Interviewer: The target is 6-pyruvoyltetrahydropterin/6-carboxytetrahydropterin synthase from Micromonosporaceae.

Target sequence: MSYVVEVEHRFRAVQGLPSPVRAARGQSLLAPGEGVEVAVRAGVAFDDEQLTARGWFFDTDAAAAELERCCAGLGARPWTELFDFRPTFELVARHVHGRLAASLPQLAYVEIRDVTFGVTTRYAPKAGGQPS

Starting minibinder sequence: GLAERSEAELRVLFRELVRDMARRNGLPMTDEQIERAVDELVARVAVGPAEAEANVRAIREGDYPR

Computed backbone of the complex, before any changes:
């Protein structure tokens, strides 16, 4: 794949998960009560052969709108109240990928950046027909 | 629930919770580190009892995340 176009949506989220590791290092057990800023990103990958005659592949504004729609509600409540799985950034990234994959052809990855703590987590499913 | 308990009761509860957390995760914590975590948990009860209940549940149920 020669190209990746990445769309991004930012919002404030409360993950709701304490950190035993930080607590054991003498740092905060709990994230800030107002949550952290997150950037959710979706990367669509494609090759030169897929460019239209006008030099583009897909409607990036529509893709950004789909990402925003899929993230709707993730800033409204703590993730521990929204999901029936433990909402680590890894598992939430996988969840968002699963929701977007039907709408964004050739979706290569979803990543979530915790902007407040400076950590990016990427979910990129393996090629070759791995089960989702 | 947590909102009905005195601070003394909360501190007993939260010390046990944090010690169990440390043990389950194989993460040694000093008494000073335990008390700091307990202070945080106590402070959150007054601000948001529902969030505090969710924090307790997350600590009991999870290994650790980020």
């Amino acid at each position: 794949m020669s190209y990746v176009v990445e769309v991004e949506h930012r919002f404030r989220a409360v993950q709701g998960l304490p950190s035993p590791v930080r607590a054991a290092r003498g740092q905060s057990l709990l994230a800030p009560g107002e949550g952290v800023e997150v950037a959710v990103r979706a990367g669509v990958a494609f090759d030169d052969e897929q460019l239209t005659a006008r030099g583009w592949f897909f409607d990036t504004d529509a893709a950004a709108a789909e990402l925003e729609r899929c993230c709707a509600g993730l800033g409204a409540r703590p993730w521990t109240e929204l999901f029936d799985f433990r909402p680590t950034f890894e598992l939430v990234a996988r969840h968002v990928h699963g929701r977007l994959a039907a709408s964004l052809p050739q979706l290569a990855y979803v990543e979530i950046r915790d902007v407040t703590f400076g950590v990016t987590t990427r979910y990129a499913p393996k090629a070759g027909g791995q089960p989702s | 629930g947590l909102a009905e308990r005195s601070e003394a009761e909360l501190r007993v509860l939260f010390r046990e919770l944090v010690r169990d957390m440390a043990r389950r995760n194989g993460l040694p914590m000093t008494d000073e580190q335990i008390e700091r975590a307990v202070d945080e948990l106590v402070a959150r009860v007054a601000v948001g009892p529902a969030e505090a209940e969710a924090n307790v549940r997350a600590i009991r149920e999870g290994d650790y995340p980020r």

Designer: Every structure and effect on binding here is a computed prediction, presumably a reasonable guess, but not a measurement.

Interviewer: What does mutating the binder's arginine 44 to serine do?

Designer: The mutant is expected to be a weaker binder. Arg44, in helix 2, rests against the target's Leu30. The mutant cannot be placed reliably on the target, so I can only infer that serine is too short to do the same.

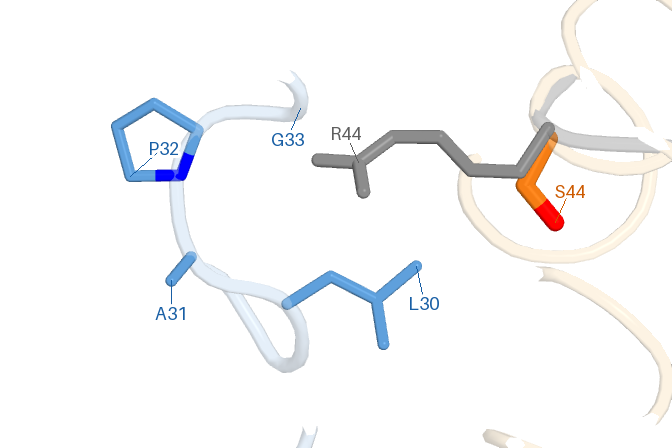
Arginine 44 to serine, overlaid on the earlier pose, with the old side chain gray, the new orange, and target Leu30, Ala31, Pro32 and Gly33 blue. Each close-up shows one of several predicted models, with close polar atoms joined by dashes; a bond that most other predictions lack is treated as absent in the text.

Interviewer: And arginine 44 to tyrosine?

Designer: That is also predicted to be deleterious. Its binding geometry is uncertain, but bulk alone apparently cannot replace arginine's long, flexible chain beside target Leu30.

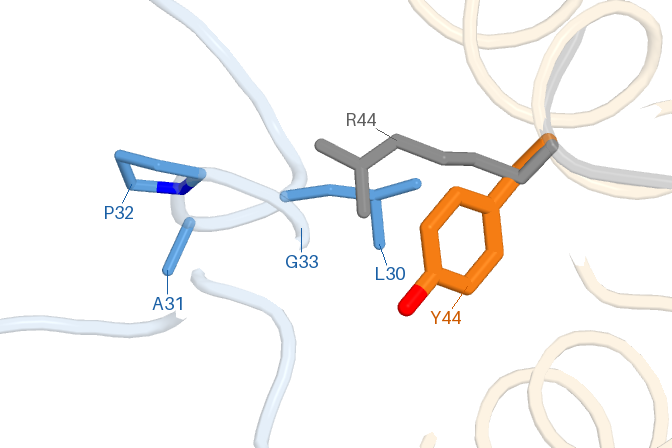
Arginine 44 to tyrosine, overlaid on the earlier pose, with target Leu30 through Gly33.

Interviewer: What about isoleucine 59 to phenylalanine?

Designer: I expect a much weaker binder. Ile59, in helix 3, touches the target's Pro18. An aromatic ring may be too large there, though no dependable arrangement emerges to confirm it.

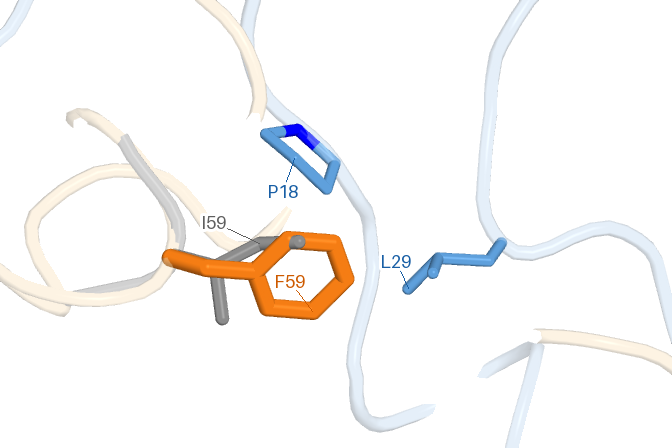
Isoleucine 59 to phenylalanine, overlaid on the earlier pose, with target Pro18 and Leu29.

Interviewer: How does asparagine 55 to valine fare?

Designer: It is predicted to be deleterious. Asn55, also in helix 3, lies against target Leu30, while valine's contacts are uncertain. A hydrophobic neighbour does not guarantee that a more hydrophobic side chain fits.

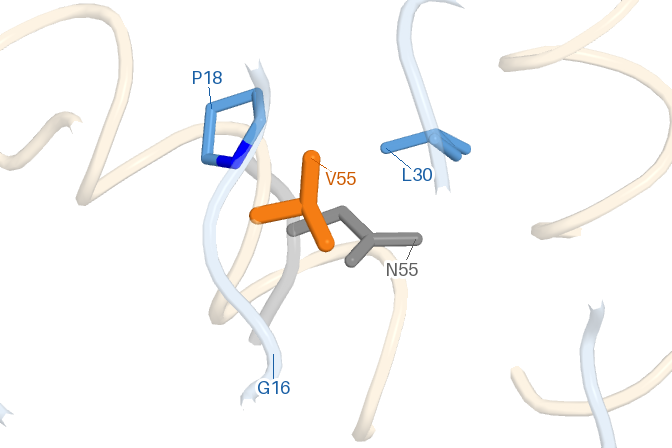
Asparagine 55 to valine, with target Gly16, Pro18 and Leu30.

Interviewer: What happens with glutamate 40 to threonine?

Designer: The mutation is predicted to be strongly deleterious. From helix 2, Glu40 touches the target's Ser28 and Leu29 and hydrogen bonds to the backbone of Leu29 and Leu30. The mutant's placement is unclear, but threonine probably cannot reach that backbone.

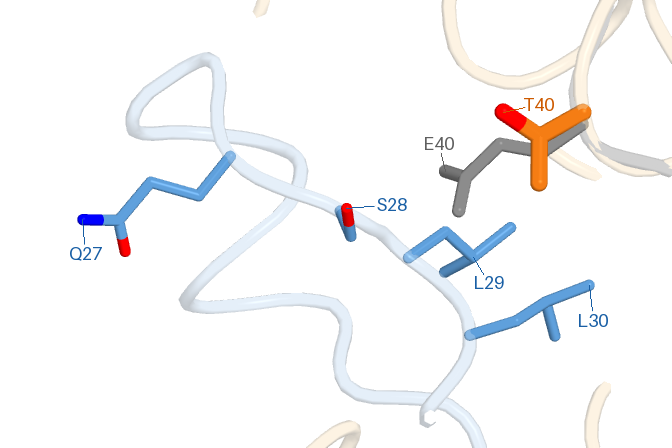
Glutamate 40 to threonine, overlaid on the earlier pose, with target Gln27 through Leu30.

Interviewer: And asparagine 55 to serine?

Designer: A weaker binder is expected, again without a trustworthy model of the complex. Perhaps neither serine nor valine extends far enough to meet target Leu30 as asparagine does.

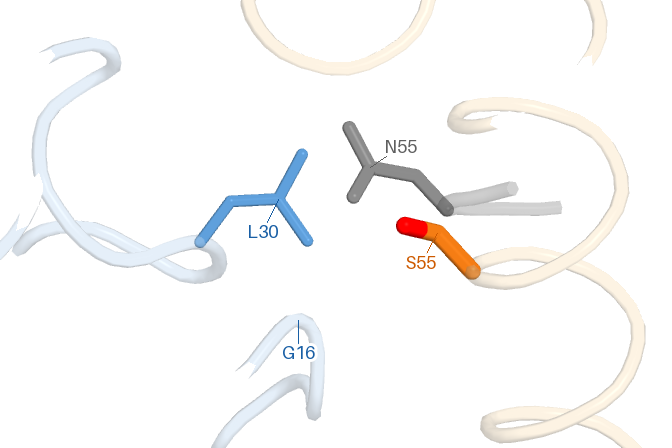
Asparagine 55 to serine, with target Gly16 and Leu30.

Interviewer: What of alanine 54 to valine?

Designer: It is predicted to be deleterious, so the starting design remains the template. Ala54, in helix 3, has no consistent contact with the target, and valine's position is unresolved, so contacts don't explain this result.

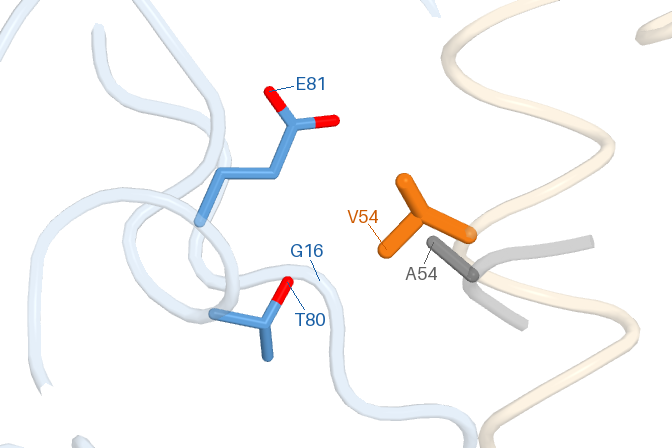
Alanine 54 to valine, with target Gly16, Thr80 and Glu81.

Interviewer: What does proline 65 to alanine do?

Designer: This mutant is expected to be a stronger binder and becomes the template. Pro65, in the binder's tail, only grazes target Ser19. Ala65 settles against target Leu17 and forms a backbone-to-backbone hydrogen bond with Pro18, plausibly because alanine has the amide hydrogen that proline lacks.

Elsewhere, binder Arg36 gains a hydrogen bond to the target's Gly26 backbone. The target's Arg86 trades a hydrogen bond with the binder's Ala58 backbone for a salt bridge with Asp63. Binder Arg66 leaves the like-charged target Arg22 and meets Val21.

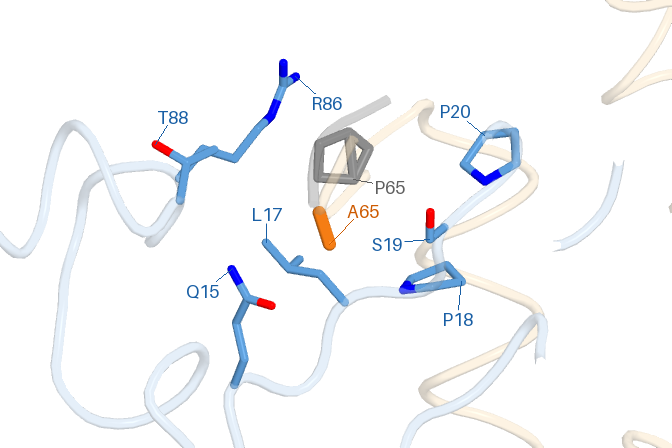
Proline 65 to alanine, with target residues including Leu17, Pro18, Ser19 and Arg86.

Interviewer: On that template, what about arginine 44 to lysine?

Designer: It is predicted to be deleterious. Arg44 now both touches target Leu30 and hydrogen bonds to the Ala31 backbone. Lysine keeps the charge and the Leu30 contact but not the bond, suggesting that arginine's guanidinium group matters. Binder Gln33 and Arg66 also lose contact with target Gly26 and Val21 respectively, although binder Asp63 gains packing against target Arg86.

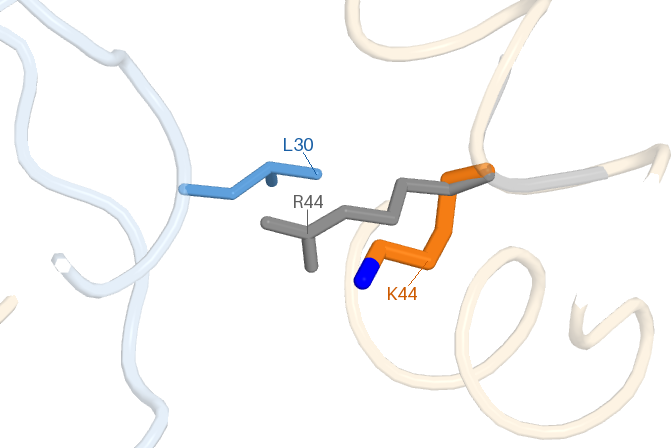
Arginine 44 to lysine beside target Leu30, with the old binder overlaid on the new pose.

Interviewer: And arginine 44 to glutamine?

Designer: A much weaker binder is expected. Glutamine also keeps target Leu30 and misses Ala31, and binder Arg66 again parts from target Val21. Its shorter reach or missing charge might explain why it fares worse than lysine.

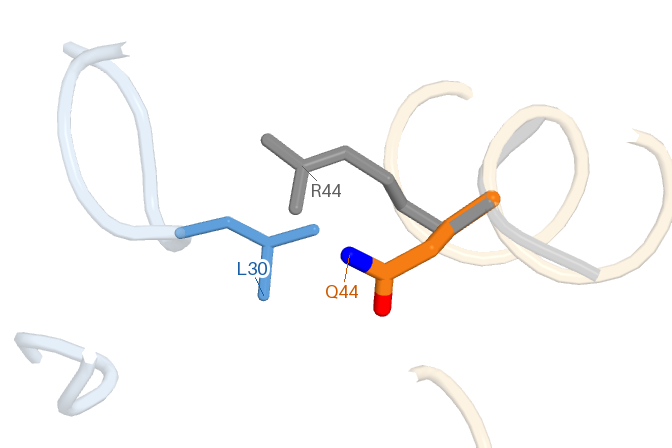
Arginine 44 to glutamine beside target Leu30, with the old binder overlaid on the new pose.

Interviewer: How does glutamate 40 to glutamine fare?

Designer: It is predicted to be neutral, and the template keeps glutamate. Glutamine gives up a hydrogen bond to target Ser28 and the packing against Leu29, but still bonds to the Leu29 and Leu30 backbone. Together with threonine, this suggests that reaching the backbone matters more than charge.

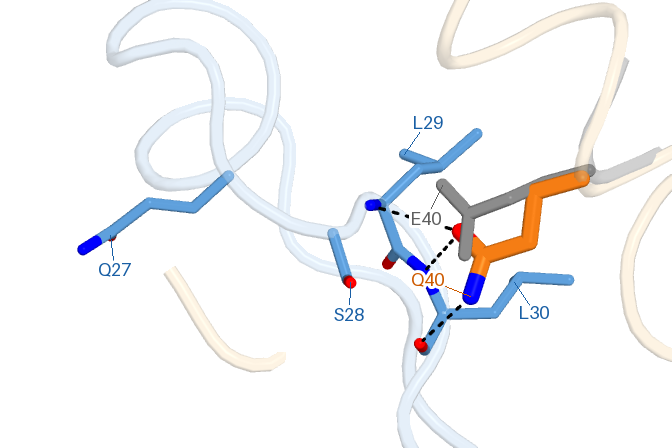
Glutamate 40 to glutamine, with target Gln27 through Leu30.

Interviewer: What about combining glutamine 33 to methionine, arginine 36 to glutamate and arginine 66 to proline?

Designer: Together they are predicted to be strongly deleterious. In helix 2, Met33 still touches target Gly26 but loses glutamine's hydrogen bond to the Ala24 backbone. Glu36 merely brushes Gly26, whose backbone arginine bonds to. In the tail, Pro66 gains a backbone hydrogen bond to target Ser19 but gives up the Val21 contact and a salt bridge with Glu90.

Binder Leu41 gains contact with target Leu30, while binder Arg44 loses its bond to target Ala31. The lost polar contacts are a likely cause, but no single mutation can be blamed.

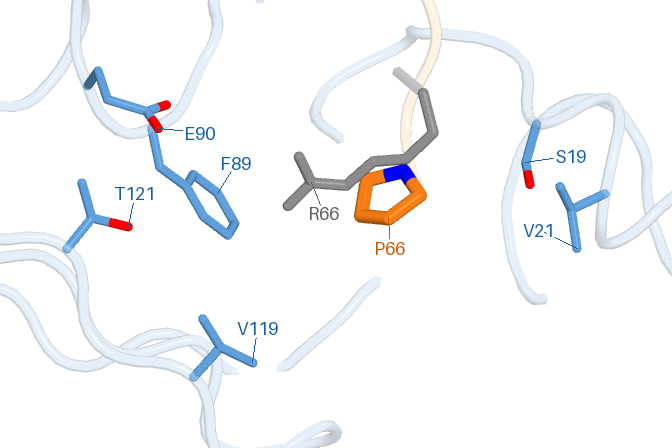
Arginine 66 to proline, with target residues including Ser19, Val21 and Glu90.

Interviewer: What about combining glycine 48 to aspartate, alanine 54 to arginine and tyrosine 64 to phenylalanine?

Designer: The set is predicted to be beneficial, and all three enter the template. Loop position 48 has no lasting target contact before or after. Arg54 reaches the target's Pro78 and Glu81, which alanine does not, and forms a salt bridge with Glu81. Phe64 keeps tyrosine's contact with target Pro20 and adds Pro18; aromatic rings often sit well against prolines.

Binder Leu41 also picks up target Leu30, while binder Arg66 lets go of target Val21. Either the salt bridge or the ring could help, but their effects cannot be separated.

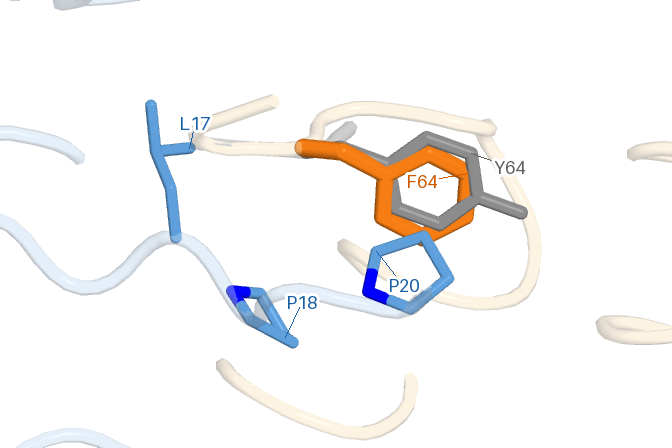
Tyrosine 64 to phenylalanine, with target Leu17, Pro18 and Pro20.

Interviewer: What happens with alanine 65 to leucine?

Designer: The mutant is expected to be a much weaker binder. Leucine retains alanine's contact with target Leu17 and its backbone bond to Pro18, and also touches Gln15 and Ser19. Binder Glu40 even gains a hydrogen bond to target Ser28. These contacts don't account for the result, though the larger side chain may crowd the tail.

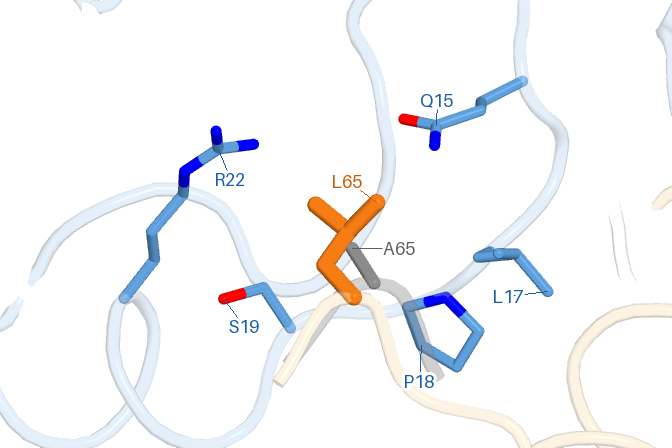
Alanine 65 to leucine, with target Gln15, Leu17, Pro18, Ser19 and Arg22.

Interviewer: And glutamate 51 to glutamine?

Designer: A stronger binder is expected, and this becomes the template. Glu51, in helix 3, hardly reaches the target's Val14 and Gly33, whereas Gln51 lies against Gly33 and hydrogen bonds to its backbone. The likely reason is that an amide can donate a hydrogen bond to a carbonyl, which a carboxylate cannot. Binder Arg66 also regains target Val21.

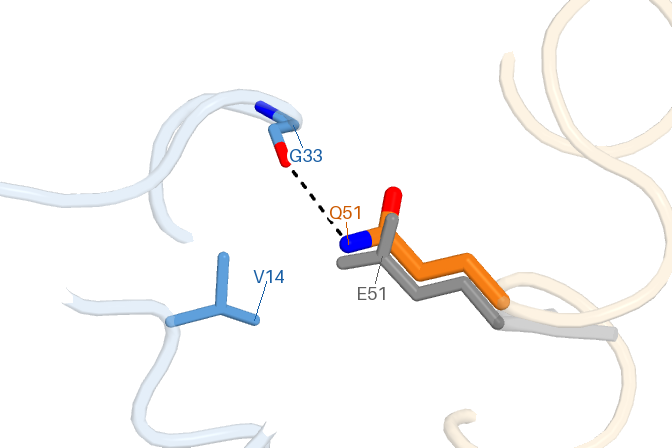
Glutamate 51 to glutamine, with target Val14 and Gly33.

Interviewer: What does arginine 44 to serine do on this template?

Designer: Here it is predicted to be strongly deleterious, so arginine stays. Serine only skims target Leu30 and loses the Ala31 bond. Binder Glu40 gains contact with Leu30, but binder Gln51 loses its bond to target Gly33, so Arg44 may help hold that whole stretch of target loop.

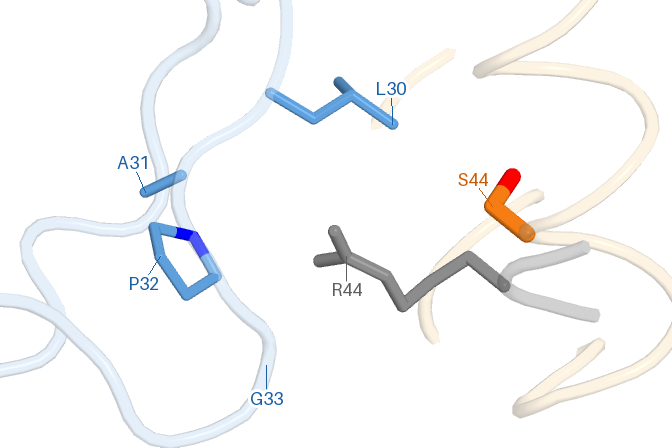
Arginine 44 to serine, with target Leu30 through Gly33.

Interviewer: Which design comes out best overall?

Designer: The one combining glycine 48 to aspartate, glutamate 51 to glutamine, alanine 54 to arginine, tyrosine 64 to phenylalanine and proline 65 to alanine. It is expected to be a much stronger binder than the start, and its interface is predicted with confidence.

Its sequence is: GLAERSEAELRVLFRELVRDMARRNGLPMTDEQIERAVDELVARVAVDPAQAERNVRAIREGDFAR

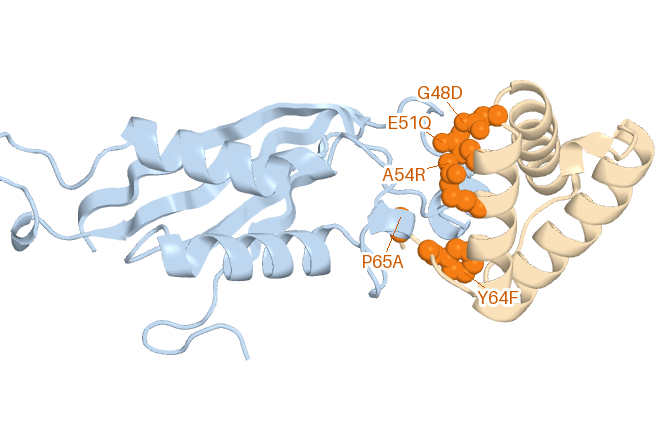
The whole final complex, with the target pale blue, the binder pale orange and side chains that differ from the start as orange spheres.

Interviewer: So what does this target want from a binder?

Designer: The predictions favor long polar side chains that reach the target's exposed backbone. On the binder, that means arginine at 44, glutamate or glutamine at 40, and glutamine at 51. Gln33 and Arg36 make similar bonds, though their individual worth is unknown.

They also favor nonpolar contact with the target's Pro18, Pro20, Leu29 and Leu30, supplied by binder residues including Met21, Leu27, Leu41, Ile59 and Phe64. Binder position 65 seems to need a small residue with a free backbone amide, such as alanine. The binder's Arg54, Asp63 and Arg66 pair with the target's oppositely charged Glu81, Arg86 and Glu90 respectively, although no mutant isolates those bridges.

The predictions argue against replacing the binder's Arg44, even with lysine, and against threonine at 40, valine at 54, valine or serine at 55, phenylalanine at 59, and proline or leucine at 65. They favor the right reach and hydrogen-bonding group over added bulk.